The target is phosphopantothenate--cysteine ligase 2 from rice (Oryza sativa subsp. japonica), an enzyme of coenzyme A biosynthesis. The site considered here is mostly helical, formed by a stretch near the start of the chain and another near its middle. The binder is a nanobody, with three variable loops called CDR1, CDR2 and CDR3.

Target sequence: MAADPTTGGGEAESFFRAAPPLRDQDRVAGDLADFVARHSGSGGGGRLAGVVCVTSGGTTVPLEQRCVRYIDNFSSGQRGAASTEYFLKAGYAVIFIYRRGSKQPYCRFLPEDSFLDLFELGEESDIQVPESHAAVVKTAIRNYRKAIDEGLLLKLPFTTIFEYLQLLQMVGTAMNCLGRQGMFYLAAAVSDFYVPWESMAKHKIESASGPLNMQLNQVPKMLFILRKQWAPSAFCVSFKLETDPDILLQKAEAALRKYGMNVVVANELANYKDVVVMVTSNGRTTVRRPSKEDDVEEQLIDLLVEMHSEHIMQLNQDVHKLT

Starting nanobody: EVQLVESGGGVVQPGGSLRLSCAASGFTFSTYALYWYRQAAGIERELIASIWRGGSTNYVDSVKGRFTISRDNSENTMYLQMNSLRAEDTGLYYCATPYWLSGKYEDYWGQGTLVTVSS

Predicted starting complex, target first:
Amino acid sequence: MAADPTTGGGEAESFFRAAPPLRDQDRVAGDLADFVARHSGSGGGGRLAGVVCVTSGGTTVPLEQRCVRYIDNFSSGQRGAASTEYFLKAGYAVIFIYRRGSKQPYCRFLPEDSFLDLFELGEESDIQVPESHAAVVKTAIRNYRKAIDEGLLLKLPFTTIFEYLQLLQMVGTAMNCLGRQGMFYLAAAVSDFYVPWESMAKHKIESASGPLNMQLNQVPKMLFILRKQWAPSAFCVSFKLETDPDILLQKAEAALRKYGMNVVVANELANYKDVVVMVTSNGRTTVRRPSKEDDVEEQLIDLLVEMHSEHIMQLNQDVHKLT
Amino acid sequence: EVQLVESGGGVVQPGGSLRLSCAASGFTFSTYALYWYRQAAGIERELIASIWRGGSTNYVDSVKGRFTISRDNSENTMYLQMNSLRAEDTGLYYCATPYWLSGKYEDYWGQGTLVTVSS
Repeated sequence: MAADPTTGGGEAESFFRAAPPLRDQDRVAGDLADFVARHSGSGGGGRLAGVVCVTSGGTTVPLEQRCVRYIDNFSSGQRGAASTEYFLKAGYAVIFIYRRGSKQPYCRFLPEDSFLDLFELGEESDIQVPESHAAVVKTAIRNYRKAIDEGLLLKLPFTTIFEYLQLLQMVGTAMNCLGRQGMFYLAAAVSDFYVPWESMAKHKIESASGPLNMQLNQVPKMLFILRKQWAPSAFCVSFKLETDPDILLQKAEAALRKYGMNVVVANELANYKDVVVMVTSNGRTTVRRPSKEDDVEEQLIDLLVEMHSEHIMQLNQDVHKLT
Repeated sequence: EVQLVESGGGVVQPGGSLRLSCAASGFTFSTYALYWYRQAAGIERELIASIWRGGSTNYVDSVKGRFTISRDNSENTMYLQMNSLRAEDTGLYYCATPYWLSGKYEDYWGQGTLVTVSS
């Protein structure tokens, strides 16, 4: 009996069974358990805004088990990194699942190919930050240190689709105990297809053999599994990117209903930094940045926090009924 | 195999003290958060205290100032020192941890130790 792709049960089980082991799985599991316990509300000391899992950057699909070659779903990670900064500002604890080498929270201003331009040598060879950058760097260090030292930011790196989905499974199941206080903000560019790990031994890539023929399997529908199995009460936000605005909104509304998302953030490719459309069961809300020097994510996160707060309050009413 | 075993329960008068222990085995104790729950008759289990792997602690208001949770990672043991006990503290006390096994987190529980506060 073939598994139904919309349920994802058999395909997801097969995917994880065939995946290479996640490096440092026990340490990651411990870090997650500690982070979630710290922020579960039993002793938060003050008002707890929520816990959000932000995914960022793009996955790779290895073509060889030693991964000399791969297919890349490129994303700089700008959306996820910026959004994490605004979630932290709003009082959230953040689990940041990110592609190695992608943009990082508080570090988005760093030059990619000219890192040393950020520094200069001062007297007696002291390392200094030029005055033109000093204020920005000081602010970034303070914000980063606060997030890390107060245990508000947990960073989990990935490169491959296998690592990404194993981390998402671990985080999803760890956050299940948070119920409605948990949010998923799934901004990563996730591959739709992959090469099964065992099949890579059969797909030796030789240029002298002529055209390369490869068979790719579909990645399981992990949004569906997250909503149905791992964290069914969480507030879930996903993203859609298209070139045609009419098709984009239709697909976003379909995804909202099909996967039970709370919000689908719709982006046009041509202007995704300037404007996004939040699609909910209550309609559509357009978010625009005031200028190119602003982040569209600031207002987007403010609105998501308000929606999530309402989502949480519904749980509190249900808990009173059970007493 | 993951095991949590509670001990130290008993009968005590109001105002008295008890110290509960939770001995753990079968997992890397030092890397996981640990919890104490209690369950009075006819009521669902209530989380009362937690201790994170870095030693930070949290308590529900009804036990703050009276109960102290601690851990000894060298002995794989968590403790609950209960002082100024009241009749409403009577119940079955469980230790618990969420542990990652075979593709999911599961809550692992001890079998409980009974605390009775009565004159």

Every structure and outcome here is computed, and none comes from measurement. Residues are numbered sequentially along each chain, not by an antibody scheme. Each candidate is compared with the parent sequence, the best design up to that point.

## Candidate 1: two changes in CDR2

Problem: The starting nanobody has no reliable placement on the target, so its residues have no contacts to report. What do the replacements W52Y and G54S do?

Solution: The candidate fares as poorly as the parent sequence in silico. A smaller aromatic side chain and an added serine leave the placement uncertain, and neither is kept.

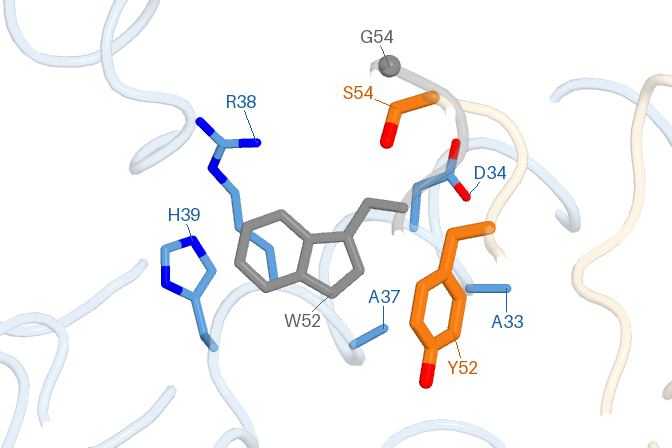
Binder replacements W52Y and G54S are shown near target D34, A37 and R38, with old side chains gray, new ones orange and target residues blue. Here and below, any dashes link polar atoms that lie close in one sampled model; the text counts only contacts that most of the models share.

## Candidate 2: removing an acid

Problem: What happens when the binder's W52Y is paired with E106T, which takes a negative charge out of CDR3?

Solution: The calculation finds nothing to choose between candidate and parent. Neither settles on the target, so the starting sequence stays.

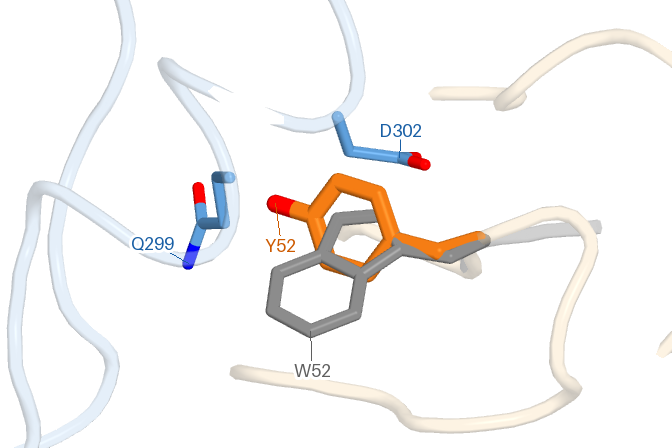
Binder W52Y appears near target Q299 and D302, with the old binder laid onto the new pose.

## Candidate 3: position 35

Problem: Y35I trades an aromatic residue in the binder's CDR1 for a branched aliphatic one. Does the prediction change?

Solution: It remains equally poor. There is still no dependable interface to interpret, and Y35 is retained.

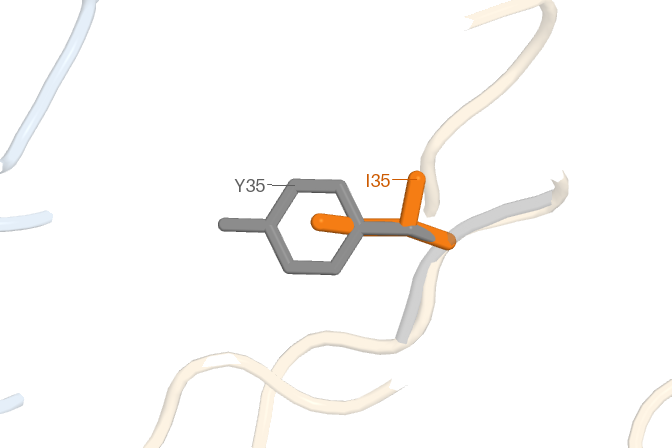
Binder Y35I is shown with the old binder laid onto the new pose and no target residue close enough to draw.

## Candidate 4: adding acids

Problem: How does the binder respond to W52Y, S56D and K104E, which together make CDR2 and CDR3 more negative?

Solution: By the model, it is no more likely to bind than before. The extra charge brings no definite pose, and the set is dropped.

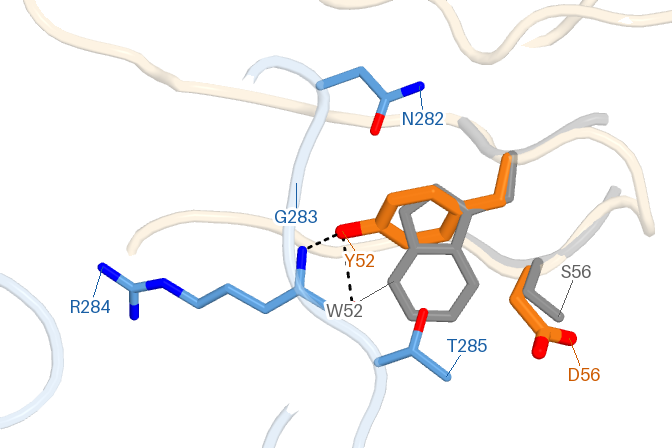
Binder W52Y and S56D are shown near target N282, R284 and T285, with the old binder overlaid on the new pose.

## Candidate 5: positions 52 and 99

Problem: What comes of combining W52Y with Y99F, which removes a hydroxyl from the binder's CDR3?

Solution: The computed outlook is just as weak. The placement stays unresolved, and the parent sequence is unchanged.

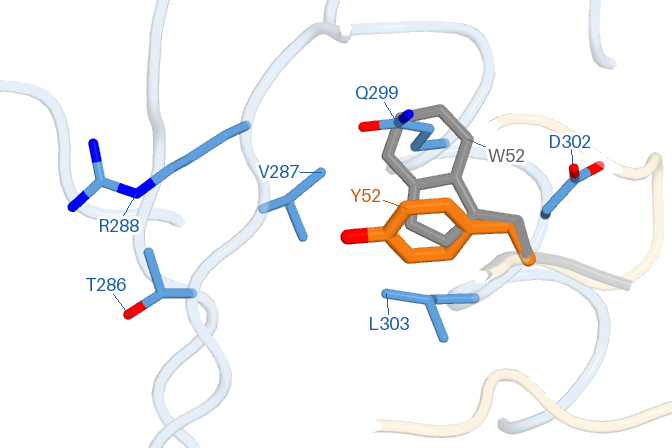
Binder W52Y is shown near target R288, Q299 and D302, with the old binder overlaid on the new pose.

## Candidate 6: positions 52 and 105

Problem: W52Y and Y105W swap two aromatic residues between the binder's CDR2 and CDR3, neither with established contacts. How does the exchange fare?

Solution: It outperforms the parent sequence in silico, and both replacements are carried forward. Binder Y52 rests against target D34 and R38. Binder W105 lies among target A29, L32, A33, M170, T173 and A174, hydrogen bonding to T173 and the M170 backbone.

A broad indole with a hydrogen bond donor plausibly suits this largely nonpolar patch. Since W52Y brings no gain in the earlier combinations, W105 looks important, though the pair may act together.

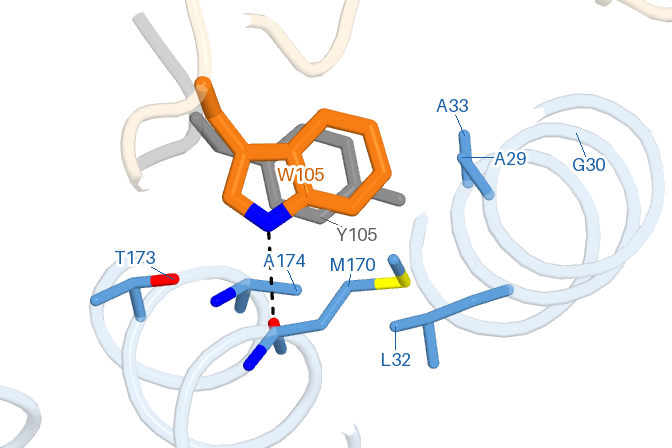
Binder Y105W is shown among target A29, L32, A33, M170, T173 and A174.

## Candidate 7: threonine and leucine

Problem: Binder Y52 touches target D34 and R38, while binder W105 covers the nonpolar patch. What follows from Y52T and W105L?

Solution: The calculation rates the two designs about equally, and the parent sequence stays. Binder T52 touches target D34, A37 and R38. Binder L105 meets target M170, T173 and A174, and its backbone hydrogen bonds to T173.

The pose also shifts. Binder Y32 and W100 lose contacts, while binder A33 meets target A33 and binder Y35 hydrogen bonds to the target backbone at A33 and A37. These gains may offset the smaller side chains.

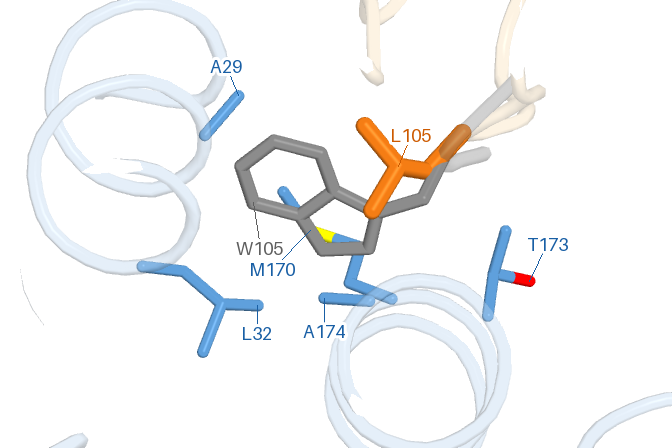
Binder W105L is shown near target M170, T173 and A174, with the old binder laid onto the new pose.

## Candidate 8: tyrosines in CDR3

Problem: Binder W105 hydrogen bonds to target M170 and T173, whereas binder D107 has no lasting contact. What is the effect of W105Y with D107Y?

Solution: The pair is predicted to diminish binding and is discarded. The nanobody loses its defined placement. Removing the indole is a plausible cause, but D107Y could contribute.

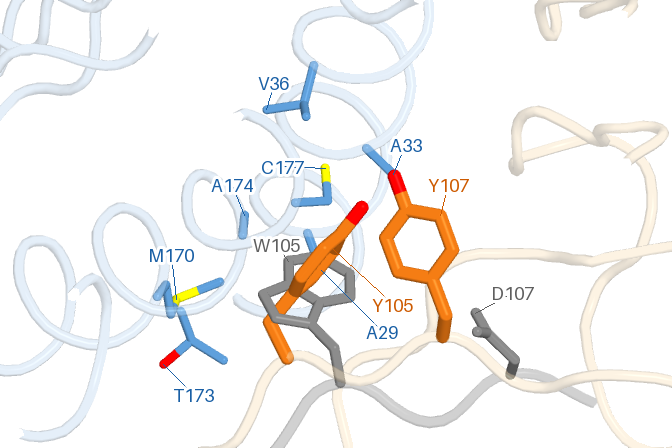
Binder W105Y and D107Y are shown with target A29, A33, M170, T173 and C177.

## Candidate 9: positions 56, 105 and 106

Problem: In the binder, S56 hydrogen bonds to target R38, W105 occupies the nonpolar patch, and E106 has no consistent partner. How do S56Y, W105Y and E106T perform?

Solution: This candidate underperforms in silico, so the parent sequence stands. No reliable pose remains, perhaps because two contact points are disturbed at once.

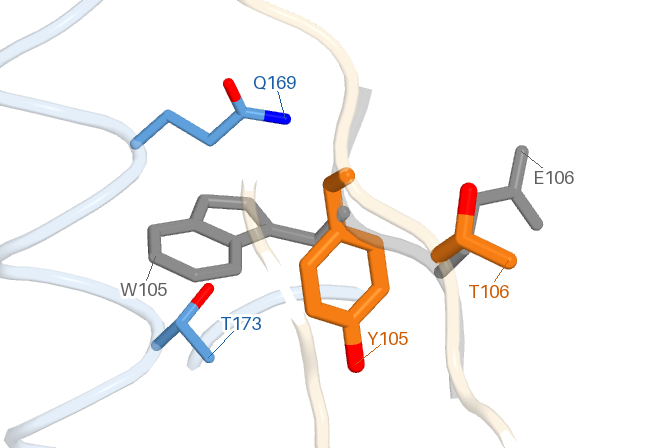
Binder W105Y and E106T appear near target Q169 and T173, with the old binder overlaid on the new pose.

## Candidate 10: phenylalanine at 105

Problem: Binder W105 offers the patch both packing and hydrogen bonding. What does W105F do on its own?

Solution: The nanobody becomes less likely to bind, by the model, and W105 is kept. With the pose now uncertain, an aromatic ring alone is evidently insufficient in this parent. The indole's size or its NH may matter, although leucine is tolerated alongside T52 in a shifted pose.

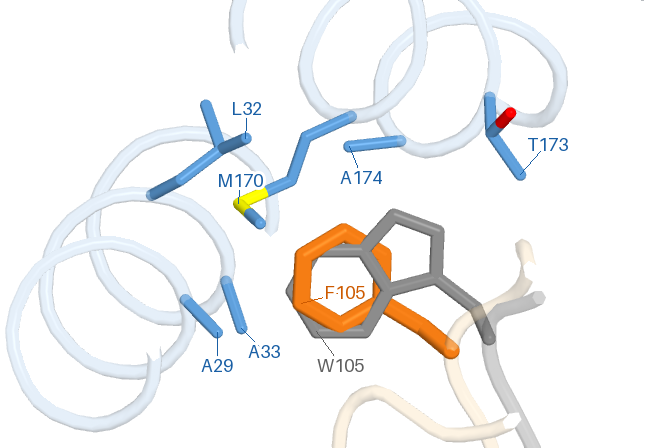
Binder W105F is shown among target A29, L32, A33, M170, T173 and A174.

## Candidate 11: positions 30, 33 and 105

Problem: In the binder, S30 has no regular contact, A33 only grazes target D34, and W105 sits in the patch. What results from S30D, A33V and W105Y?

Solution: The combination is predicted to boost binding greatly and becomes the parent sequence. Binder D30 forms a salt bridge with target R27, and binder V33 presses against target D34 and A37. Binder Y105 keeps most of the patch contacts and hydrogen bonds to the backbone of target A29. Binder T28 also gains hydrogen bonds to target D26, and binder T31 meets target G30.

A better anchored CDR1 probably explains why tyrosine now serves at 105, though the three replacements are not separated.

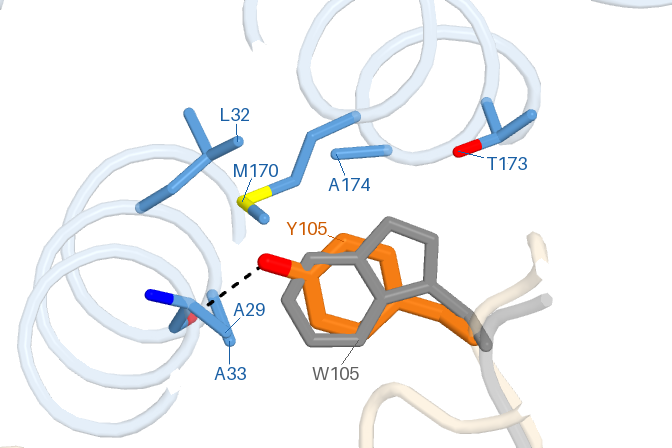
Binder W105Y is shown among target A29, L32, A33, M170, T173 and A174.

## Candidate 12: positions 30, 33 and 107

Problem: Binder D30 pairs with target R27, binder V33 touches target D34 and A37, and binder D107 has no steady partner. What do D30S, V33A and D107Q bring?

Solution: They are strongly disfavored by the calculation and are not adopted. The defined pose disappears, consistent with a need for the CDR1 contacts when binder position 105 is tyrosine.

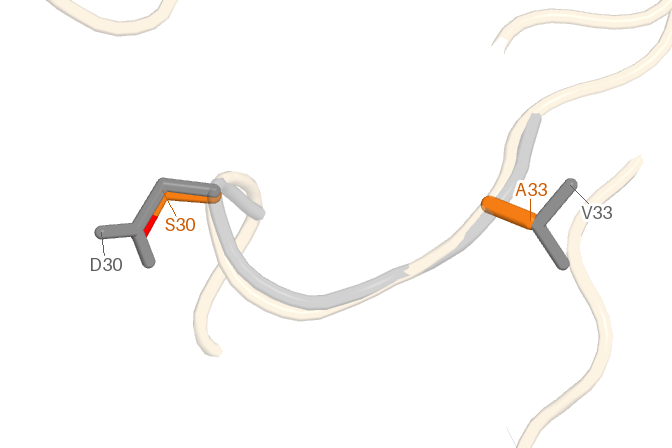
Binder V33A and D30S are shown with the old binder laid onto the new pose and no target residue near enough to draw.

## Candidate 13: three changes in CDR1

Problem: Binder T31 lies against target R27, G30 and D31, on the helix that binder D30 and V33 also touch. How does D30S, T31N and V33A compare as a set?

Solution: It underperforms by a wide margin in silico, leaving the parent sequence in place. No trustworthy placement survives, and the effect of asparagine cannot be disentangled from the two reversions.

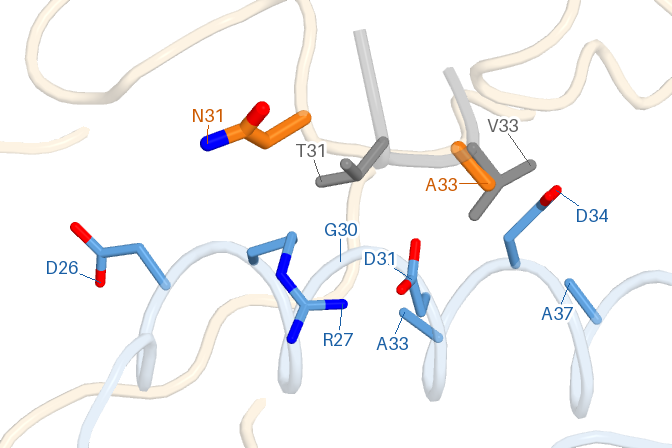
Binder T31N and V33A are shown near target R27, G30, D31, D34 and A37.

## Candidate 14: positions 30, 33 and 102

Problem: Binder S102 makes no persistent contact, unlike D30 and V33. What if S102R accompanies D30S and V33A?

Solution: Predicted binding falls sharply, and the candidate is set aside. The pose is again unresolved, suggesting that an arginine here cannot stand in for the CDR1 salt bridge and packing.

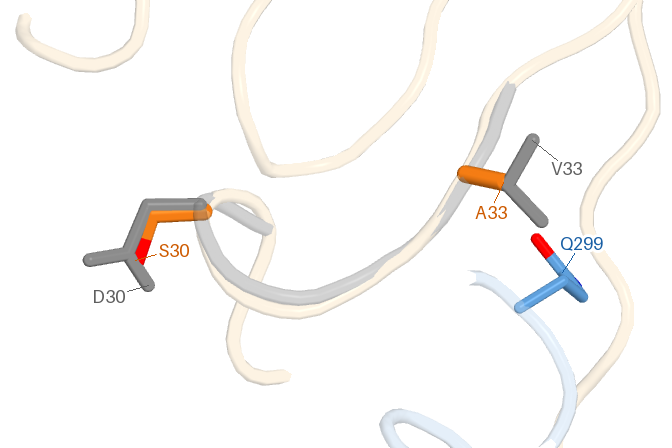
Binder V33A and D30S appear near target Q299, with the old binder overlaid on the new pose.

## Candidate 15: positions 30, 33 and 56

Problem: Binder S56 hydrogen bonds to target R38, and binder D30 and V33 contact target R27, D34 and A37. What happens with D30S, V33A and S56E?

Solution: By the model, the candidate is far less likely to bind, and the parent sequence remains. Glutamate could in principle pair with target R38, but no dependable pose emerges. Four large losses share D30S and V33A, which implicates that pair without showing which member matters more.

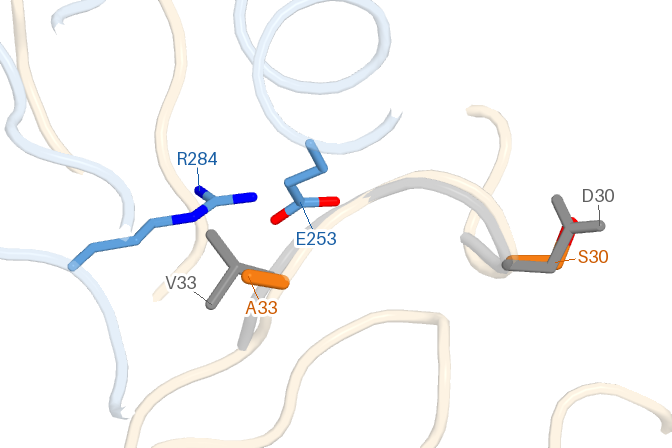
Binder V33A and D30S appear near target E253 and R284, with the old binder overlaid on the new pose.

## Candidate 16: positions 31, 58 and 105

Problem: In the binder, T31 touches target R27, G30 and D31, N58 has no stable contact, and Y105 sits in the patch, bonded to the target's A29 backbone. How do T31R, N58K and Y105W fare?

Solution: The calculation favors them, and all three enter the parent sequence. Binder R31 forms a salt bridge with target D31, despite lying near the like charge of target R27. Binder W105 regains its hydrogen bonds to target M170 and T173, binder R53 now leans on target D34, and binder K58 merely brushes target S40 and G44.

The salt bridge and the restored indole seem the likeliest contributors, but neither is tested alone here.

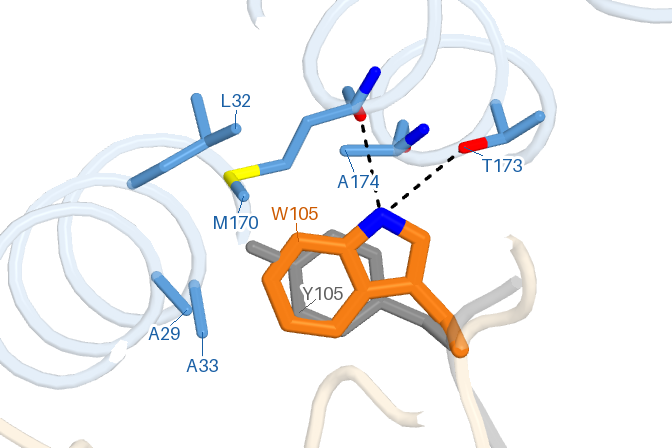
Binder Y105W is shown with target A29, L32, A33, M170, T173 and A174.

## Candidate 17: threonine at 56

Problem: Binder S56 hydrogen bonds to target R38. What does S56T, which keeps the hydroxyl and adds a methyl group, change?

Solution: Predicted binding is about the same, and serine stays. Binder T56 makes only glancing contact with target R38, so that hydrogen bond appears dispensable in this setting.

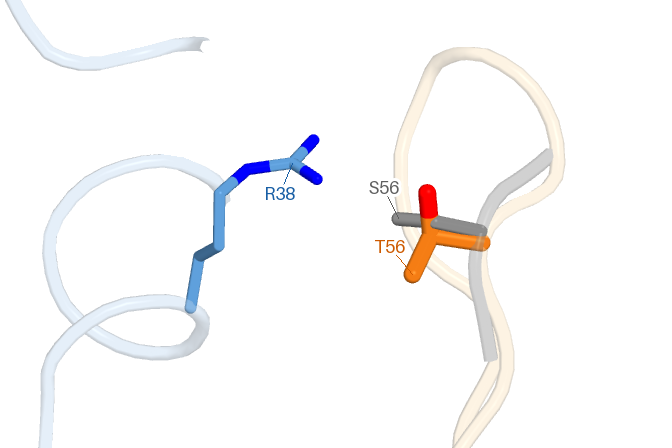
Binder S56T is shown beside target R38.

## Candidate 18: the CDR2 glycines

Problem: Neither G54 nor G55 of the binder holds a contact with the target. What is the effect of G54D and G55K?

Solution: The candidate outperforms the parent sequence in silico, and both replacements are kept. Binder D54 makes a salt bridge with target R38, while the backbone of binder R53 loses its hydrogen bond to that residue. The charge pair probably outweighs the loss. Binder K55 finds no steady partner, so contacts do not explain any part it plays.

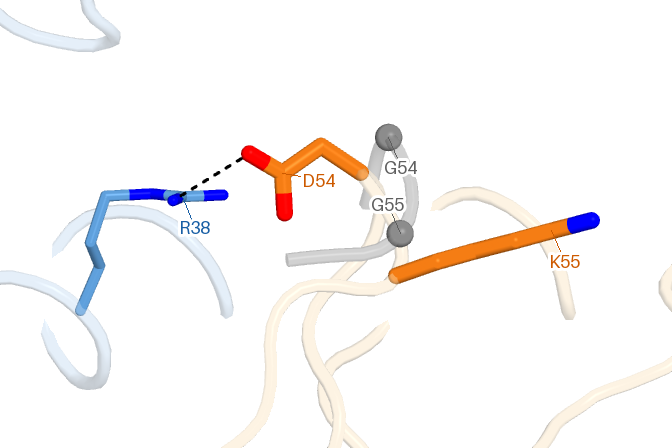
Binder G54D and G55K are shown with target R38.

## The resulting design

Candidate 18 is the best design overall. It far outperforms the start in silico and has a confidently predicted interface, carrying S30D, T31R, A33V, W52Y, G54D, G55K, N58K and Y105W.

Final nanobody: EVQLVESGGGVVQPGGSLRLSCAASGFTFDRYVLYWYRQAAGIERELIASIYRDKSTKYVDSVKGRFTISRDNSENTMYLQMNSLRAEDTGLYYCATPYWLSGKWEDYWGQGTLVTVSS

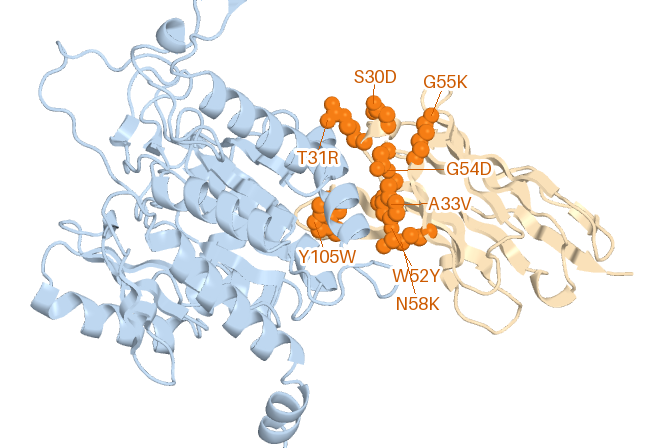
The whole final complex shows the target in pale blue, the binder in pale orange and the side chains that differ from the start as orange spheres.

## What does this target want from a binder?

The predictions favor a large, mostly nonpolar side chain at binder position 105, against target A29, L32, A33, M170 and A174. Tryptophan adds hydrogen bonds to target M170 and T173, while tyrosine serves only alongside binder D30 and V33. Binder P98 and W100 extend the packing.

Along the target helix, the calculation favors valine at binder 33 and tyrosine at 52, both against target D34 and A37, surrounded by complementary polar groups. Binder T28 and Y32 hydrogen bond to target D26, binder R31 and R53 pair with target D31, and binder D54 pairs with target R38. Binder D30 is retained, though its earlier salt bridge is not among the final contacts.

The predictions argue against reverting binder D30 and V33 together to serine and alanine, and against phenylalanine or tyrosine at 105 without that CDR1 support. Added charges accompany gains when at least one meets an opposite charge and the nonpolar packing is preserved.